The chemical problem at this site on a DUF3368 domain-containing protein from unclassified Diapherotrites was its mixed surface. Acidic side chains lay close to aromatic and aliphatic ones, so a binder had to accommodate both charge and grease. The binder here was a nanobody, numbered sequentially along its chain, as was the target. All structures and binding effects below were computed predictions, not measurements.

Target sequence: MAKINQAVFDAGPVIHLTELNKQKCFYLFKKIFISKEVSEETKNSSKPKNFVIEILDGKHKDLTKIIAEKYELDLGEASSIALCRQNSIKLFFTDDLQARVFAKEQGIEVHGTIAILLRCFREKILSKEETIKTLKALKTDSSLFITADLIEFAVKEVKKF

Starting nanobody: EVQLVESGGGLVQPGGSLRLSCAASGYTSRIRVMGWYRQAPGKGREFVAAILNGGDADYADSVKGRFTISRDNSKNTVYLQMNSLRAEDTAVYYCAARRRSWGPYEYWGQGTQVTVSS

Initially, the nanobody's CDR1 faced the target's Glu72, Asp96 and Gln98, CDR2 covered Phe145, and CDR3 reached Glu41, Asp74, the helix around His16 and the loop around Ser143. Each variant was made from the working design, meaning the best so far, and compared with it.

With p.Trp102Glu, computed binding fell steeply. The CDR3 tryptophan had rested against the target's Ala11, Gly12, Ile15, His16 and Leu144, whereas the variant could not be placed reliably. Glutamate probably sacrificed that packing while bringing negative charge into an acidic neighborhood.

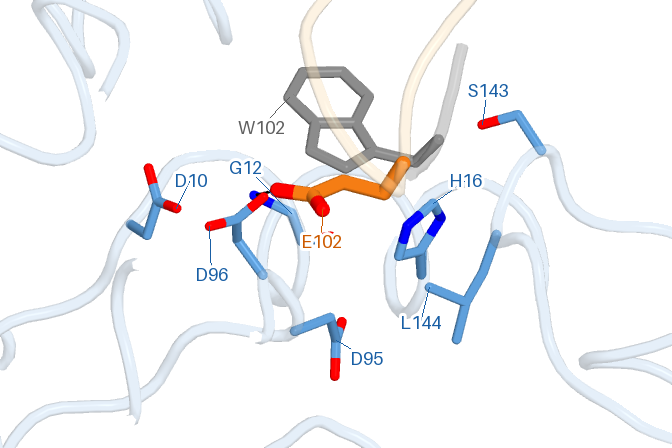
The p.Trp102Glu swap near target Gly12, His16 and Leu144, with the old side chain gray, the new one orange and target residues blue. Throughout, dashed lines are the polar contacts of just the one model drawn; the text counts only contacts that most of the models share.

The swap p.Arg98Trp lowered computed binding. This CDR3 arginine had hydrogen-bonded to the backbone of the target's Ser143, and tryptophan left the docking uncertain. A rigid ring may have been unable to reproduce the reach of arginine's flexible donor.

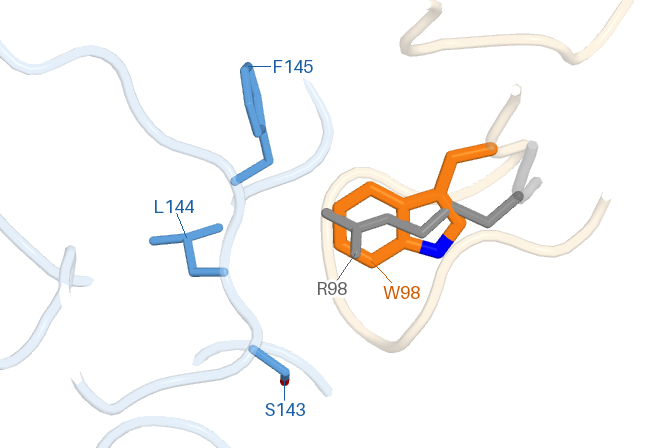
The p.Arg98Trp swap beside target Ser143, Leu144 and Phe145.

For p.Trp102Arg, computed binding went up. Arginine retained the packing against the target's Ala11, Gly12, Ile15 and His16, traded Leu144 for Ser143 and added a salt bridge to Glu41. A long chain with a positive tip apparently suited both the helix and the nearby acid, although the binder's Ser101 lost its hydrogen bond to the target's Asp95 backbone. This became the working design.

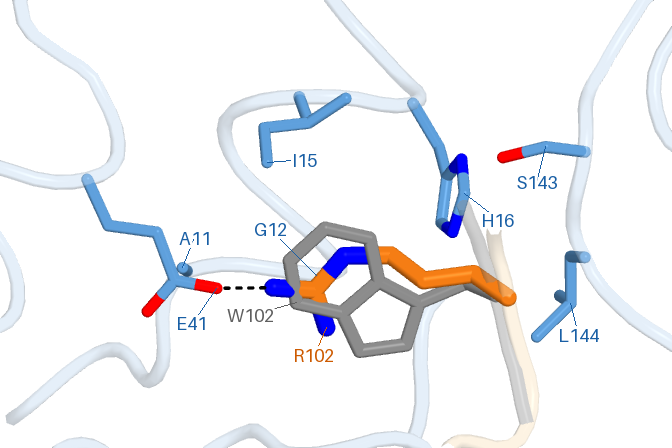
The p.Trp102Arg swap among target Gly12, Ile15, His16 and Glu41.

Computed binding dropped with p.Arg30Ile. In CDR1, arginine had lain against the target's Glu72 and hydrogen-bonded to the Ala68 backbone. Isoleucine, shorter and without a side-chain donor, held no lasting contact. The binder's Arg32 gained a hydrogen bond to the target's Gln98, but that evidently did not compensate.

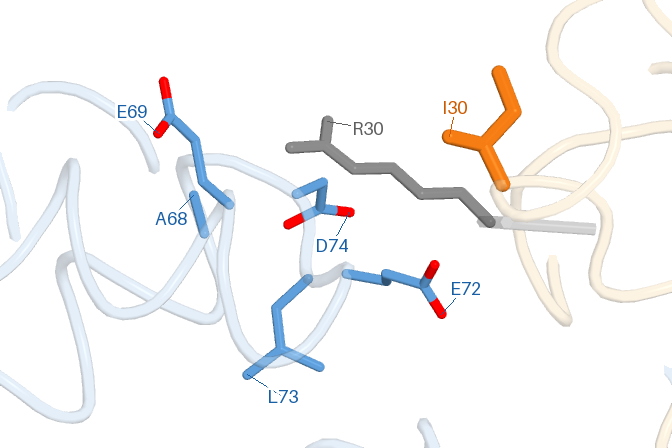
The p.Arg30Ile swap near target Ala68 and Glu72.

The variant p.Arg100Tyr sent computed binding sharply down. Arginine in this CDR3 position had formed salt bridges with the target's Glu41 and Asp74. No dependable complex emerged with tyrosine, plausibly because a neutral ring could not balance those carboxylates.

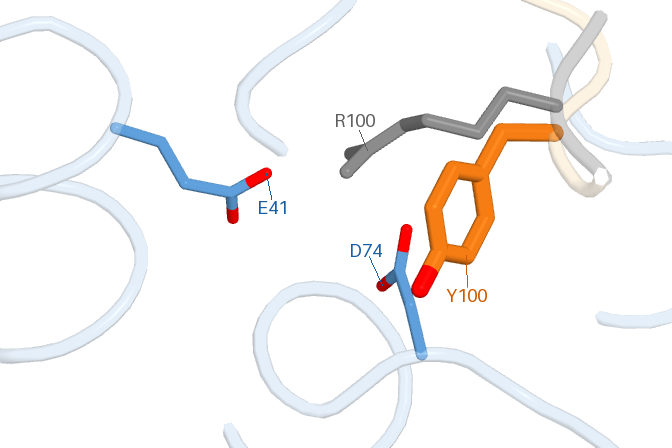
The p.Arg100Tyr swap beside target Glu41 and Asp74.

Under p.Asn53Lys + p.Arg102Gly, computed binding declined. CDR2 position 53 only grazed the target with either residue. Glycine at 102 gave up the helix packing and the bridge to the target's Glu41, while the binder's Arg32 and Arg100 found additional acidic partners. Losing the arginine seemed the likelier cause, but the paired swaps left that unresolved.

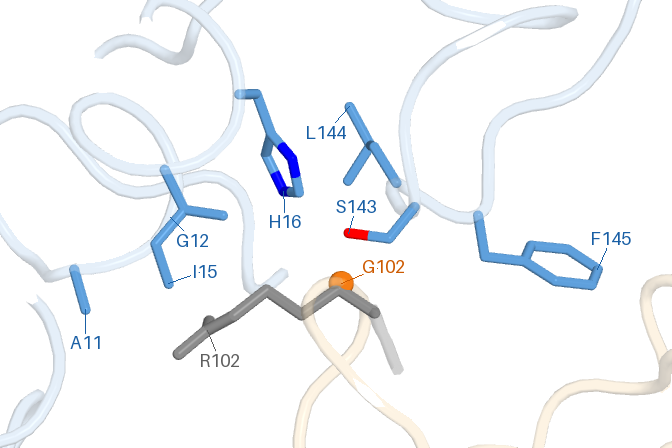
The p.Arg102Gly swap near target His16, Ser143 and Phe145.

Computed binding rose with p.Gly54Ile. Glycine in CDR2 had hardly reached the target's Leu97, whereas isoleucine packed against it, presumably burying more nonpolar surface. The binder's Asn53 also gained a hydrogen bond to the target's Gln98, and Arg98 again bonded to the Ser143 backbone, though Arg102 lost some packing. The swap was carried forward.

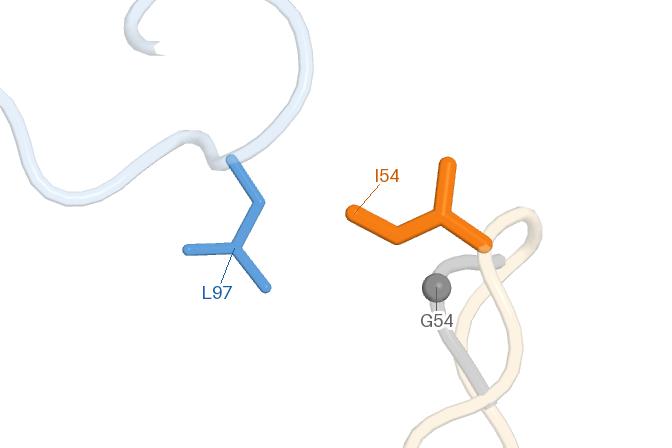
The p.Gly54Ile swap next to target Leu97.

The pair p.Arg32Phe + p.Ala50Asp produced a large fall in computed binding. Arg32 in CDR1 had bridged to the target's Asp96 and hydrogen-bonded to Gln98 and the Glu72 backbone, while Ala50 in CDR2 had sat against Phe145. The variant's position was unresolved. Either removing that polar network or putting a carboxylate against an aromatic ring could have been responsible.

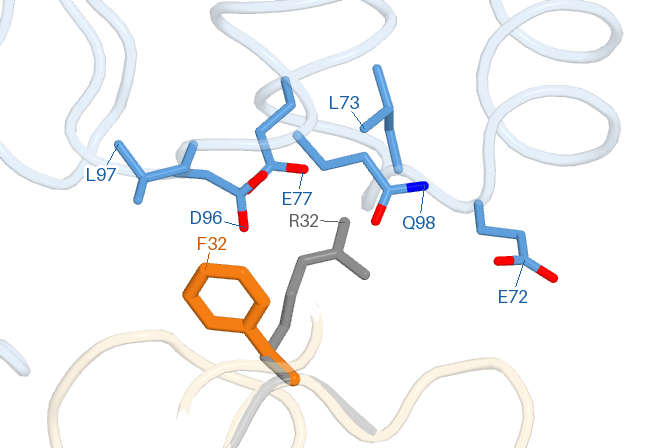
The p.Arg32Phe swap near target Glu72, Asp96 and Gln98, with the variant laid onto the earlier design's pose.

With p.Arg98Ser, computed binding went far down. No trustworthy arrangement replaced the one in which arginine bonded to the target's Ser143 backbone. Serine was probably too short to make that bond. With both a small and a bulky replacement faring poorly, arginine's reach or charge seemed to matter.

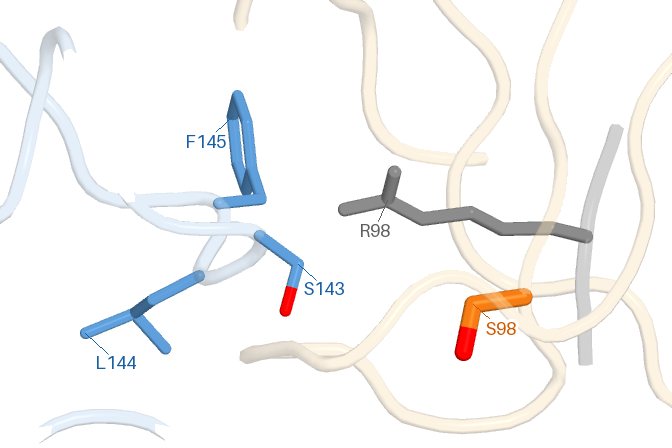
The p.Arg98Ser swap beside target Ser143, Leu144 and Phe145.

For p.Ala57Thr + p.Arg102Tyr, the result was a steep drop in computed binding, with no reliable docking. Ala57 in CDR2 had only skimmed the target's Phe145 and Thr147, while Arg102 had packed against Gly12 and His16 and bridged to Glu41. Tyrosine could not supply that charge. However, tryptophan had been accommodated there earlier, and the threonine may also have contributed.

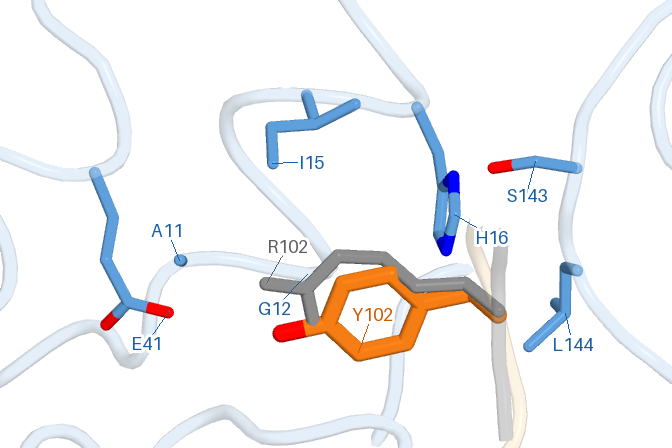
The p.Arg102Tyr swap among target Gly12, His16 and Glu41.

Combining p.Leu52Asn + p.Ser101Thr raised computed binding. In CDR2, asparagine kept leucine's contact with the target's Phe145 but not with Leu97. In CDR3, threonine preserved serine's main-chain hydrogen bond to Phe145. These contacts did not explain the gain, and neither swap could be credited alone. Both entered the working design.

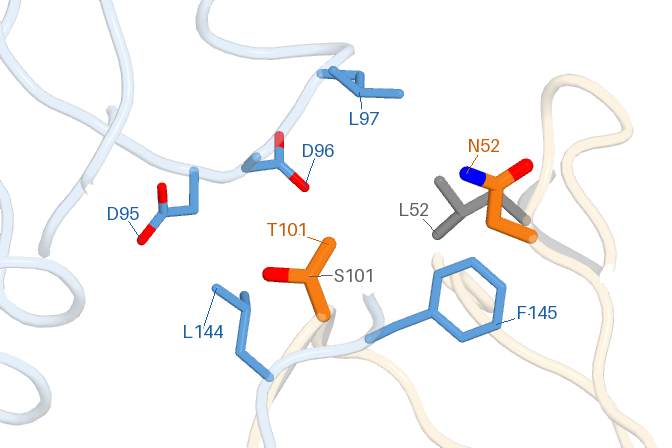
The p.Leu52Asn and p.Ser101Thr swaps near target Leu97 and Phe145.

The swap p.Ala50Val drove computed binding down sharply. Alanine's methyl group had touched the target's Phe145, and with valine no convincing complex was found. Although valine was also nonpolar, its branch may have crowded a close fit.

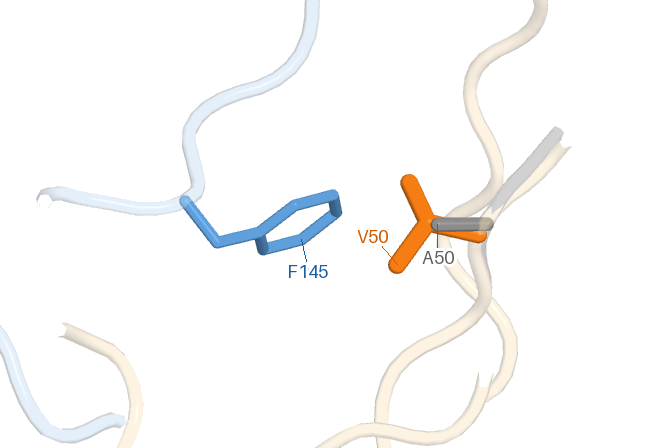
The p.Ala50Val swap against target Phe145.

Computed binding held about level with p.Asn52Ser + p.Ile54Val. Serine still met the target's Phe145 and valine still met Leu97, although the binder's Arg32 lost its hydrogen bond to Gln98. These positions appeared to tolerate slightly smaller residues of similar character. The working design stayed unchanged.

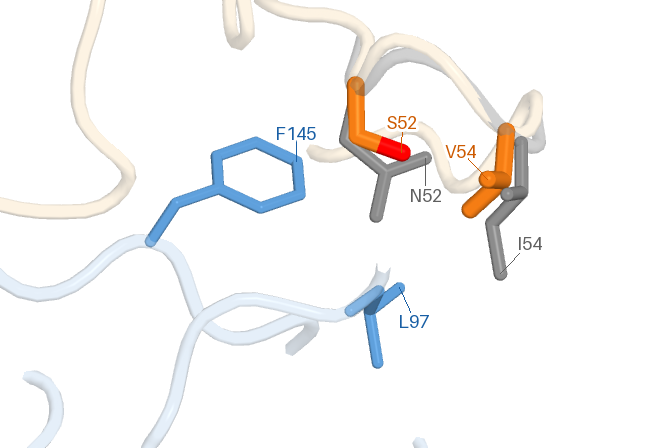
The p.Asn52Ser and p.Ile54Val swaps near target Leu97 and Phe145.

With p.Ala50Phe, computed binding again fell a long way. Alanine's contact with the target's Phe145 gave way to an uncertain placement. Aromatic rings can stack well, but there was probably no room for another here.

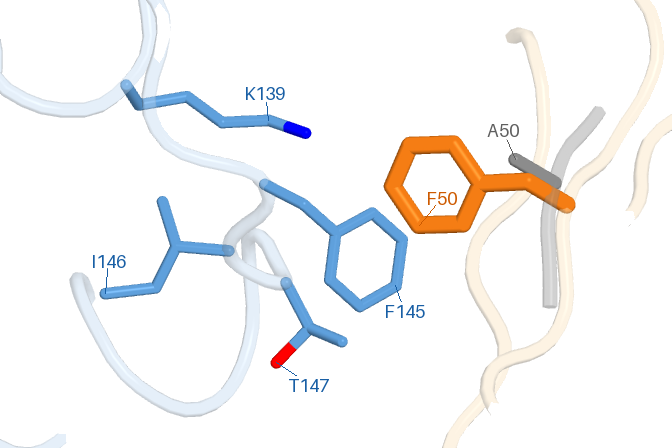
The p.Ala50Phe swap near target Lys139, Phe145 and Thr147.

The combination p.Ser29Leu + p.Ala50Val greatly reduced computed binding. Leucine in CDR1 lay against the target's Glu72 as serine had, and valine still touched Phe145, which now met the binder's Asp56 instead of Asp58. Since valine alone had already caused a large drop, it was the likelier cause, and leucine did not rescue it.

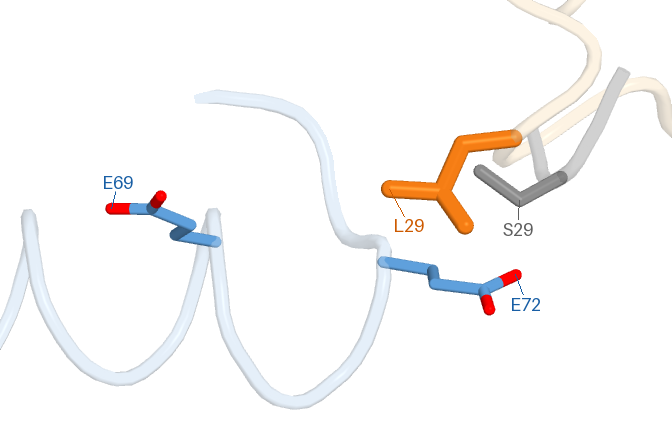
The p.Ser29Leu swap beside target Glu69 and Glu72.

Computed binding went down for p.Asp56Asn + p.Gly103Ser. CDR2 position 56 remained at the fringe of the target's Phe145 and Thr147. Serine at 103 still hydrogen-bonded to the target's Ser143, backbone to backbone, but the binder's Arg98 lost its bond there and Arg102 shifted its packing. Replacing glycine may have disturbed CDR3, though the swaps were not separated.

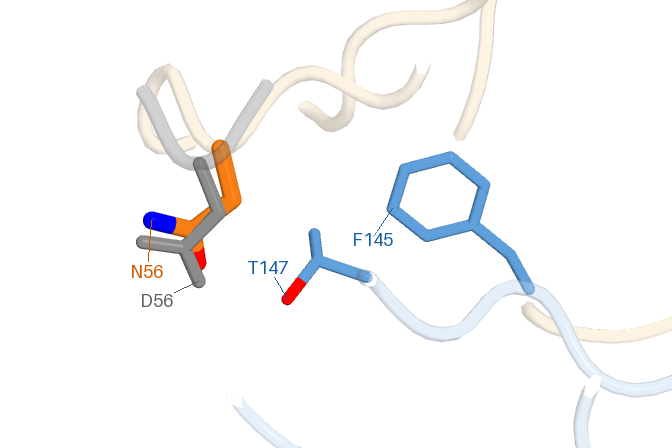
The p.Asp56Asn swap near target Phe145 and Thr147.

For p.Ala50Ser, computed binding dropped heavily. Serine touched the target's Phe145 just as alanine had, so the contacts offered no explanation. One possibility was the cost of burying a hydroxyl. Together with the valine and phenylalanine results, this suggested a position that needed to be both small and nonpolar.

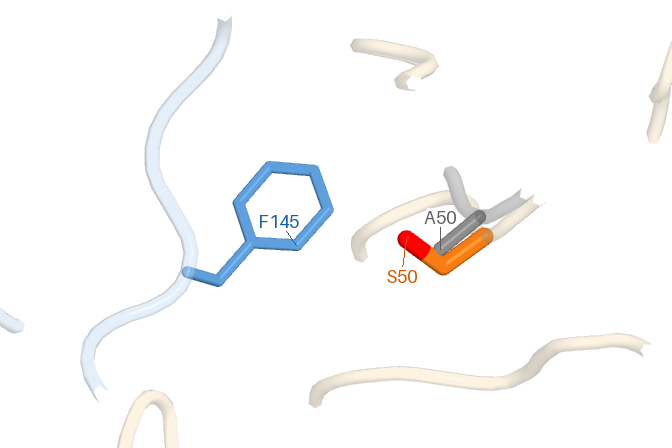
The p.Ala50Ser swap against target Phe145.

The variant p.Arg100Lys left computed binding essentially unchanged. Lysine kept the salt bridges to the target's Glu41 and Asp74. Set beside the tyrosine result, this implied that a positive charge on a long chain mattered more than arginine's particular shape. The working design retained arginine.

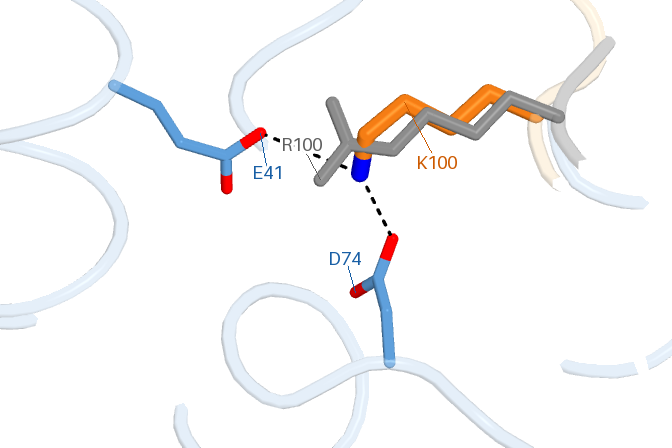
The p.Arg100Lys swap between target Glu41 and Asp74.

The best design overall carried p.Leu52Asn + p.Gly54Ile + p.Ser101Thr + p.Trp102Arg. Its computed binding was far above that of the starting nanobody, although the modelled interface was only moderately certain.

Final nanobody: EVQLVESGGGLVQPGGSLRLSCAASGYTSRIRVMGWYRQAPGKGREFVAAINNIGDADYADSVKGRFTISRDNSKNTVYLQMNSLRAEDTAVYYCAARRRTRGPYEYWGQGTQVTVSS

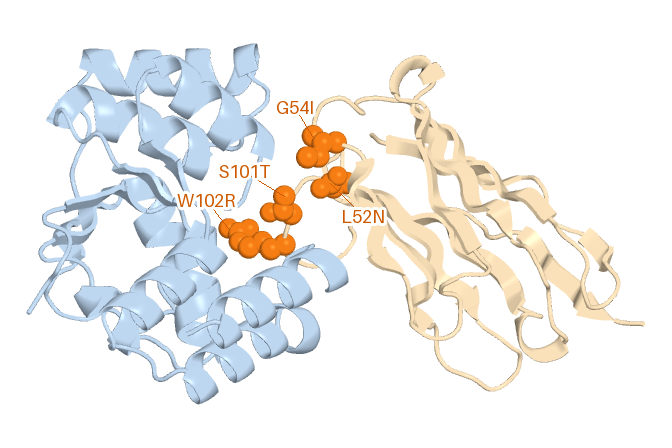
The whole final complex, with the target pale blue, the binder pale orange and side chains that differ from the start as orange spheres.

The predictions favored long, positive side chains facing this target's acids: arginine or lysine at binder position 100 for Glu41 and Asp74, and arginine at 102 for Glu41 and the neighboring helix. They also favored keeping Arg30 and Arg98 as donors to the target's backbone. The binder's Arg32 bridged to Asp96, though it was never changed alone, and the bridge from its Asp58 to the target's Lys139 went untested.

At the target's nonpolar patch, the predictions favored alanine at binder position 50 against Phe145, and isoleucine or probably valine at 54 against Leu97. Small polar residues were accommodated at 52, while Thr101 and Gly103 held the target's loop through their backbones. They argued against extra bulk or polarity at 50, an acid at 102, and uncharged replacements for the arginines at 30, 98 and 100.